Biochemist: What is the target, and where is the site?

Structural biologist: It is a cyclic nucleotide-binding domain-containing protein from Nocardioidaceae, possibly just one domain of it. The site combines strands, loops and neighbouring helices. Every structure and outcome here is a model's prediction, plausible but untested by experiment.

Biochemist: The binder is a nanobody, and both chains are numbered sequentially.

Target: MRRDRFAPDPETIARLKELSGLNDNDVQKVAELGRLVHLPDSWSLILETTPADAAYYILEGEVSVRRGGEEVATLGPGTFIGEAAIMNHSIRSAAVVTKTEVTALNFTPESGRELVAAVPSIGEAIAEADAERTADNAGE

Starting nanobody: QVQLVETGGGLVQPGGSLRLSCTASGFVSSLGTMTWYRQAPGKQRELVAVIYIISGSTNYTDSVRGRFTISRDNTKNMVYLQMNSLKPEDTAVYYCNVGGLSSWGQGTQVTVSS

Predicted complex (target, then binder):
């Protein structure tokens, strides 16, 4: 029985490289650790005030970030969503709903921790985002 | 609503410098790519500089490489473009984008003329 994961498709590799600026080795690791998902429009990726259990890296399409029922941002390809699942934060601060069909890489808390270990620059980016969010909350 | 406000443009002589600033108000994910674009009269908007958030690397269009530097301050939702050795060909309205936002700000005019 094979022990390797299925190889990521070339289109995913190409899009990830274009969007991320990562070198070829790191692109390969990200694509192998993430699960490619295709989501229809109007799909709820993340519910506000729910436990953090998934993160996404958007490859195609746009998402609506919503807080208290209001859209506060529309985000597109090259955006990491739901990083709280990787940082072990317990509660989401905003809902995320697709505005178009979306293609994304999905990470669980476990695969997210593997991702950070395998590609340290992602861990650094997430840590910087977490510090910024913590400072904003403290000012509330 | 996230709003983008570009500032720092102006009239400068060839060889001069300007520093553009981009402020994003409202909720903005700091885990998104940050870019500067420009649009000269009668031309299409073109990419100038990018910060790839998850690699930490930057990239530039060839005509500005070595002269322009993109940078950020995540704690203030600020993106900057330091423009040195400016040329008349750099004359354009400059726009920023954060997190792949579909909306654009008003931009800031840069004019390089003797």
């Amino acid at each position: 029985m094979r022990r390797d994961r299925f190889a990521p498709d070339p289109e995913t590799i190409a899009r990830l490289k274009e969007l991320s600026g990562l070198n070829d080795n790191d692109v390969q690791k990200v694509a192998e650790l993430g699960r490619l998902v295709h989501l229809p429009d109007s799909w709820s990726l993340i519910l506000e005030t729910t436990p953090a259990d998934a993160a996404y890296y958007i490859l195609e399409g746009e998402v609506s970030v919503r807080r208290g029922g209001e859209e506060v941002a529309t985000l597109g390809p090259g955006t990491f969503i739901g990083e709280a699942a990787i940082m072990n934060h317990s509660i989401r601060s905003a809902a995320v709903v697709t505005k178009t069909e979306v293609t994304a890489l999905n990470f669980t808390p476990e695969s997210g921790r593997e991702l950070v270990a395998a590609v340290p620059s992602i861990g650094e980016a997430i840590a910087e985002a977490d510090a910024e969010r913590t400072a904003d909350n403290a000012g509330e | 609503q996230v709003q983008l406000v570009e500032t720092g443009g102006g009239l400068v002589q060839p060889g001069g410098s300007l520093r553009l600033s981009c402020t994003a108000s409202g909720f903005v994910s700091s885990l998104g790519t940050m870019t500067w674009y420009r649009q000269a009269p009668g031309k299409q908007r073109e990419l100038v500089a990018v910060i790839y958030i998850i690699s930490g690397s930057t990239n530039y269009t060839d005509s500005v490489r070595g002269r322009f530097t993109i940078s950020r301050d995540n704690t203030k939702n600020m993106v900057y473009l330091q423009m040195n050795s400016l040329k008349p060909e750099d004359t354009a309205v400059y726009y920023c984008n954060v997190g792949g936002l579909s909306s654009w700000g008003q931009g800031t005019q840069v004019t390089v003329s003797s």

What happens with S29V+G99N?

Structural biologist: Computed binding goes down. Originally, binder S29 in CDR1 lies against target L75, while G99 in CDR3 makes backbone hydrogen bonds to target G76 and T79. The variant has no reliable placement, so neither change can be singled out.

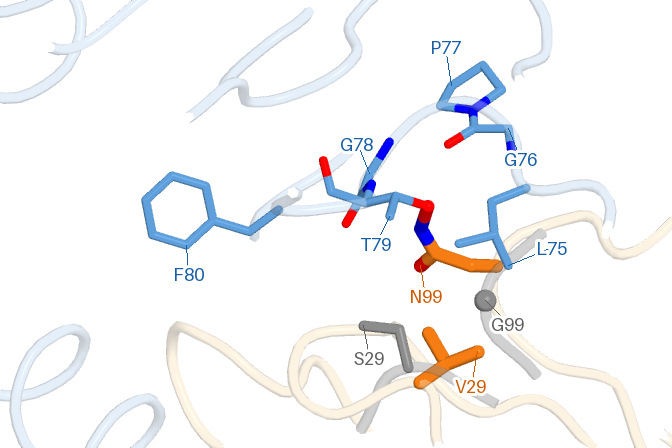
S29V+G99N near target L75, G76 and T79, with old side chains gray, new ones orange and target residues blue. Dashes in these pictures mark polar contacts in a single prediction; only those that persist from model to model count as bonds in the text.

Biochemist: And I53T, in CDR2?

Structural biologist: Predicted binding is improved, making this the best design so far. The contacts don't explain it: either side chain only grazes target A125, and hydrogen bonds to target V72 and E132 disappear.

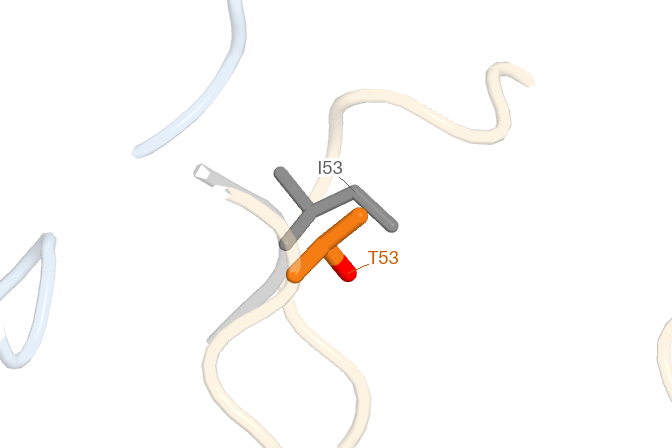
I53T, with no target residue close enough to draw.

Biochemist: What does S55A+S102V do?

Structural biologist: The modelled interface improves, and both changes stay. In CDR2, A55 gives up serine's hydrogen bonds to the backbone of target S20 and G21 but still rests on G21 and L22. In CDR3, V102 keeps its contact with target E62 and backbone bond to T74, and adds packing on T74 and L75. Extra nonpolar contact may help, though the step doesn't separate the changes.

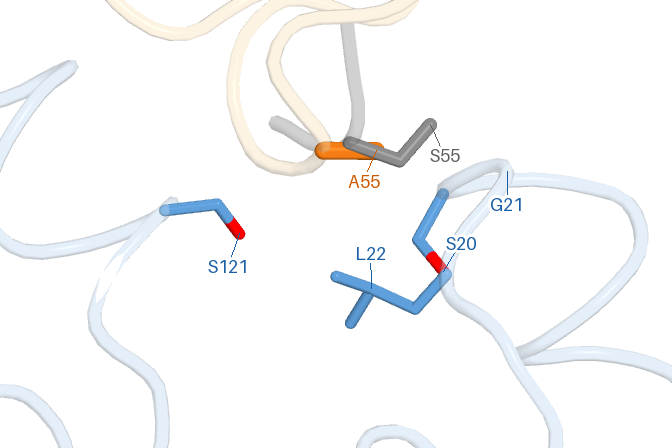
S55A beside target S20, G21 and L22.

Biochemist: How about T33N, in CDR1?

Structural biologist: Computed binding goes up, so it is carried forward. Threonine hardly reaches target L19 and G78, whereas asparagine hydrogen-bonds to the L19 backbone. Its longer reach probably accounts for the gain.

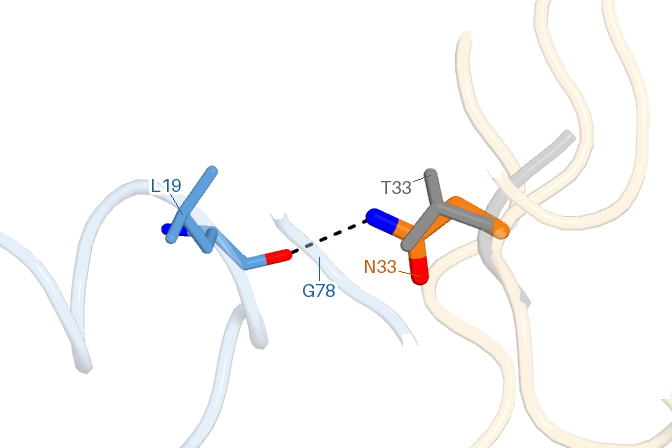
T33N near target L19 and G78.

Biochemist: And I54W, in CDR2?

Structural biologist: Predicted binding is essentially unchanged, so I54 stays. Isoleucine already sits against target S20, Y57, F80 and I122, with a backbone bond to S121. Tryptophan keeps these and reaches target V30, so this largely hydrophobic pocket seems to accept bulk without rewarding it.

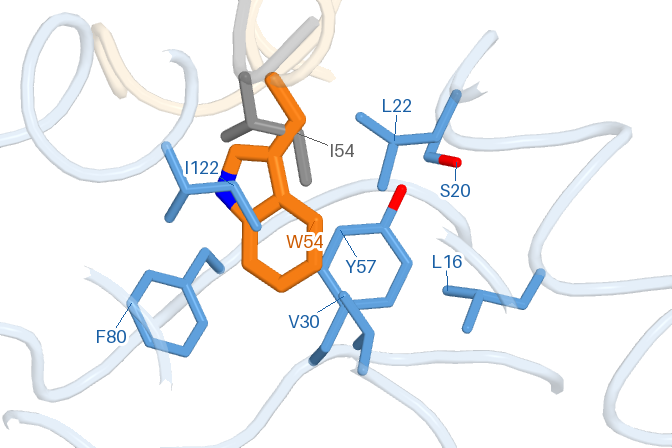
I54W among target S20, V30, Y57, F80 and I122.

Biochemist: What about G32N+G99T?

Structural biologist: The modelled interaction gets weaker. In CDR1, N32 trades glycine's backbone bond to target T79 for packing there and a bond to the F80 backbone. Position 99 remains marginal, while binder F27 leaves target V72 and A73. The added side chains may shift the loops.

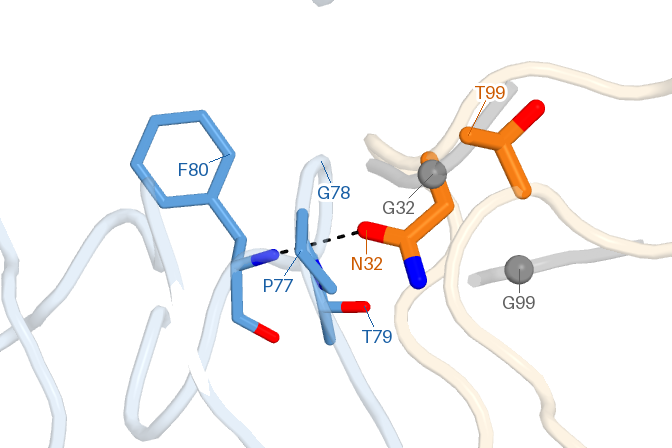
G32N+G99T alongside target P77 to F80.

Biochemist: And S29G+L31D+G32T+A55G?

Structural biologist: Computed binding drops sharply, and the model finds no convincing arrangement. In the best design so far, S29 and G32 hydrogen-bond to target T79, A55 touches G21 and L22, and L31 nestles against F80, E83, A125 and I126. Aspartate would plausibly suit that greasy patch and its neighbouring glutamate poorly, but it isn't tested alone.

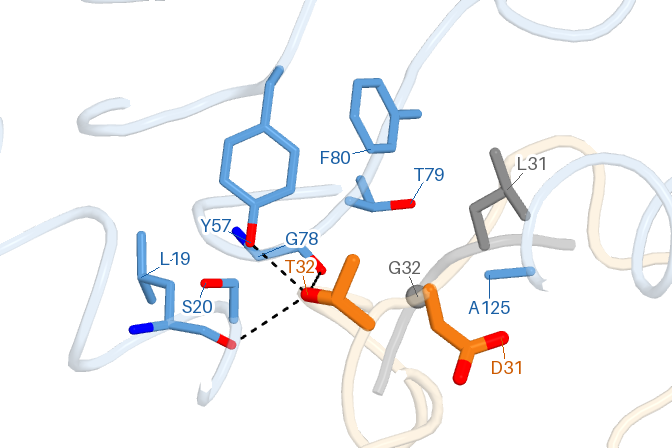
L31D and G32T near target T79, F80 and A125.

Biochemist: What does L31I do?

Structural biologist: Predicted binding holds about level, and L31 stays. Isoleucine covers the same patch, adding target A129 and a backbone bond to F80, while binder S29 loses its bond to T79. Either aliphatic shape appears to fit.

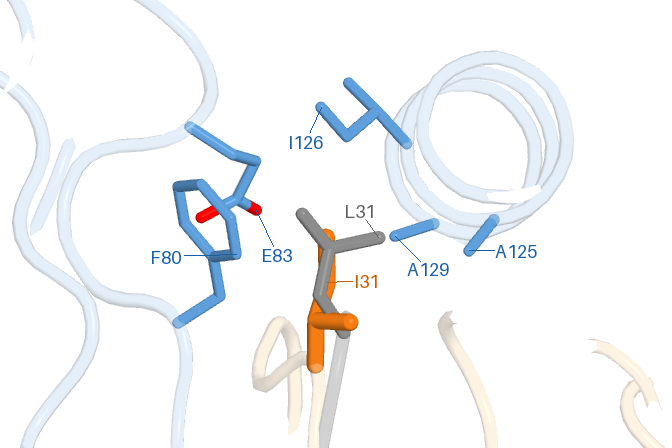
L31I against target F80, E83, A125, I126 and A129.

Biochemist: How does S29T+L31Y+G32L+G100T fare?

Structural biologist: The modelled interface deteriorates badly. T29 loses serine's bonds to target T79 and F80. Y31 reaches A129 but leaves E83 and I126, and L32 merely leans on T79 where glycine bonded. In CDR3, T100 retains the backbone bond to target G76 and adds bonds to G76 and P77, apparently too little to offset a disturbed CDR1.

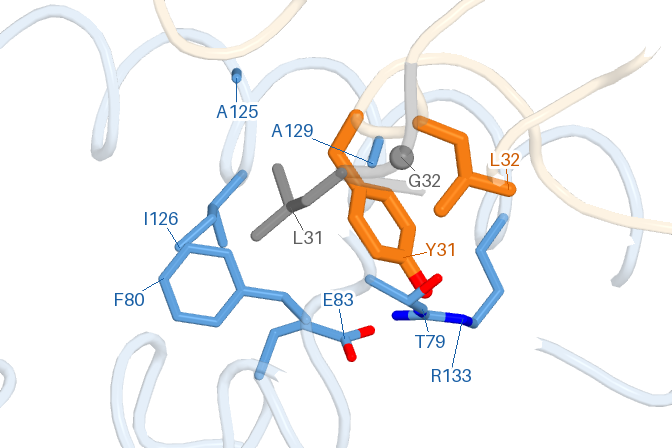
L31Y and G32L near target T79, F80, E83 and I126.

Biochemist: And L31I+I54W+S57T+G99A?

Structural biologist: The modelled interaction gets stronger, and this becomes the best design so far. I31 and W54 make the same contacts as they do singly, when neither helps. Binder T57, in CDR2, and A99 only skim the target, like their predecessors. Meanwhile, binder F27 moves from the target's strands to R133, and V28 meets target L75. That rearrangement may contribute, but no single change earns the credit.

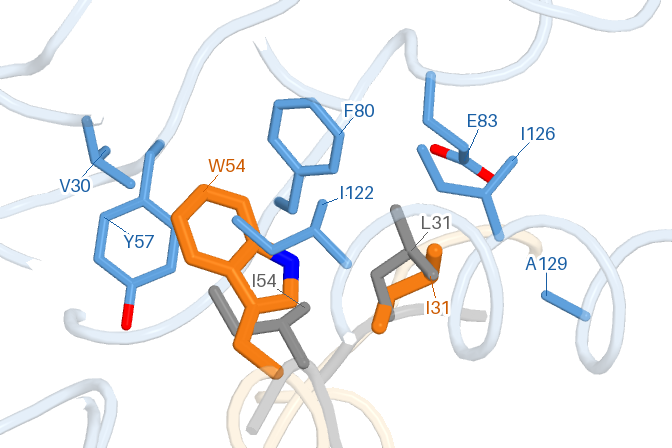
L31I and I54W around target V30, Y57, F80, I122 and I126.

Biochemist: What about S29N+I31L+Y52V+A55N?

Structural biologist: Predicted binding is greatly reduced. N29 bonds to target T79 and F80, where serine now does little, but L31 loses A125 and the F80 backbone bond. In CDR2, V52 loses target S20, and N55 only brushes G21 and L22. Since leucine serves well at 31 earlier, a loosened hold on this target loop is a reasonable suspect.

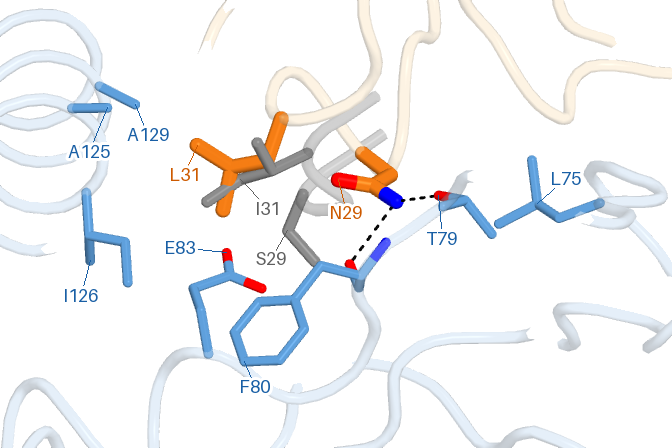
S29N and I31L near target T79, F80 and A125.

Biochemist: And F27L, in CDR1?

Structural biologist: Computed binding barely moves, so F27 remains. Leucine exchanges packing on target R133 for contact with D136 and a backbone bond to R67, suggesting an adaptable position.

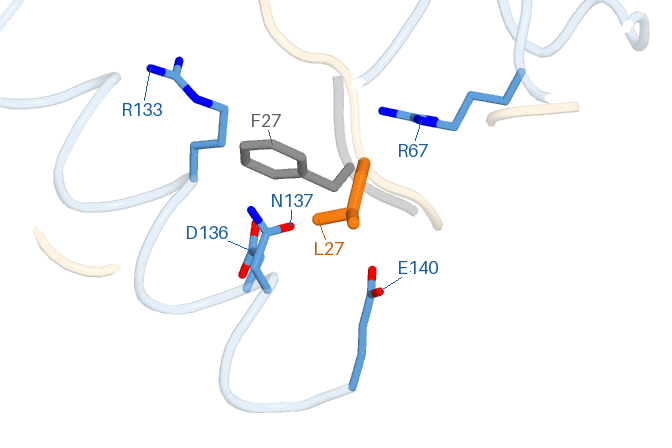
F27L near target R67, R133 and D136.

Biochemist: What does W54F do?

Structural biologist: Predicted binding is about the same, and W54 stays. Phenylalanine lets go of target S20 and V30 but keeps Y57, F80, I122 and the S121 bond. Those shared contacts are probably the ones that matter.

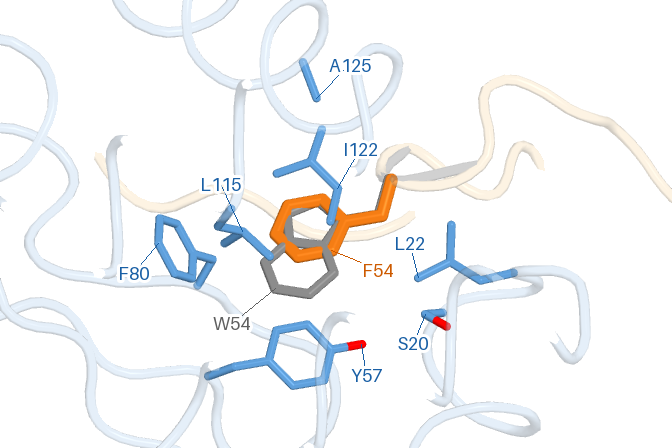
W54F beside target S20, Y57, F80 and I122.

Biochemist: How about I31F+V102S?

Structural biologist: The modelled interface deteriorates. F31 loses target A125, I126 and the F80 backbone bond, while S102 loses target L75. Both give up hydrophobic contact, so either could be responsible.

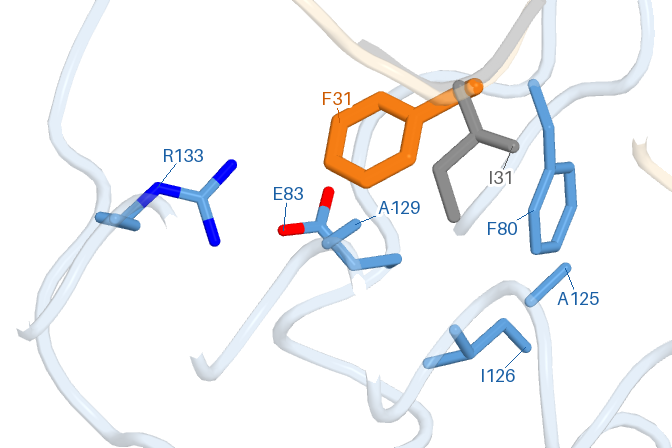
I31F near target F80, A125 and I126.

Biochemist: And Y52L?

Structural biologist: Computed binding goes down. Leucine touches target S20 and G21 just as tyrosine does, and binder R72 even gains a salt bridge to target E132, so the contacts leave this unexplained. Perhaps a flat ring fits better against the loop.

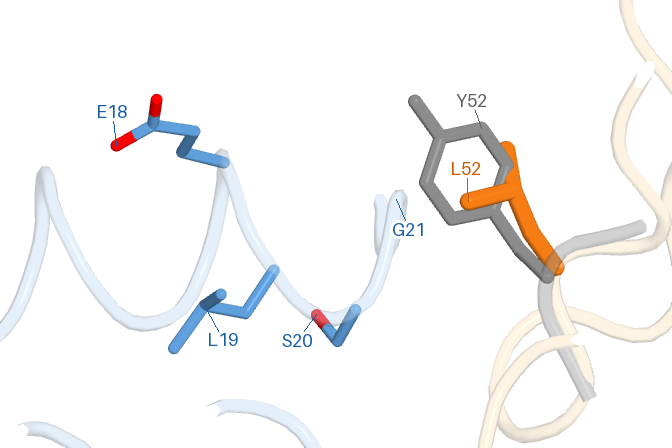
Y52L beside target E18 to G21.

Biochemist: Which design comes out best overall?

Structural biologist: The one carrying L31I+T33N+I53T+I54W+S55A+S57T+G99A+S102V. Its predicted binding is far better than at the start, and its interface is modelled with confidence.

Final nanobody: QVQLVETGGGLVQPGGSLRLSCTASGFVSSIGNMTWYRQAPGKQRELVAVIYTWAGTTNYTDSVRGRFTISRDNTKNMVYLQMNSLKPEDTAVYYCNVAGLVSWGQGTQVTVSS

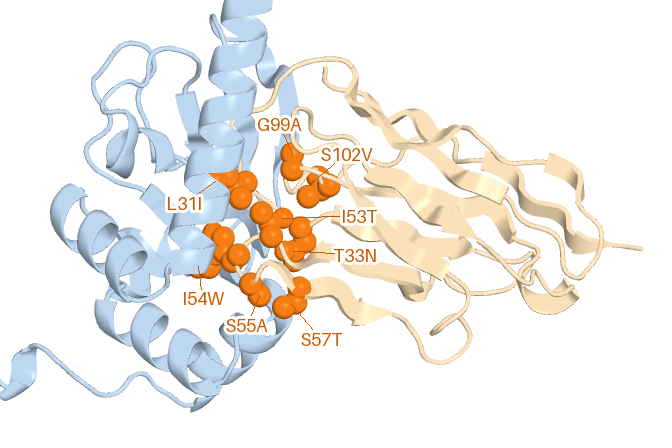
The final complex, with the target pale blue, the binder pale orange and side chains differing from the start as orange spheres.

Biochemist: So what does this target want from a binder?

Structural biologist: The predictions favor hydrophobic side chains on either side of target F80: leucine or isoleucine at binder position 31, and isoleucine, phenylalanine or tryptophan at 54. Around target L19 to L22, they favor asparagine at 33 for its backbone bond, tyrosine at 52 and, less certainly, alanine at 55. Threonine is preferred at 53, for unclear reasons. CDR3 holds target T74 to G76 through backbone bonds from G100 and V102, with L101 and V102 covering L75.

Avoid leucine at binder position 52. Charged or aromatic residues at 31, any side chain at 32 and anything larger than alanine at 99 also look unfavorable, though that evidence comes only from combined changes.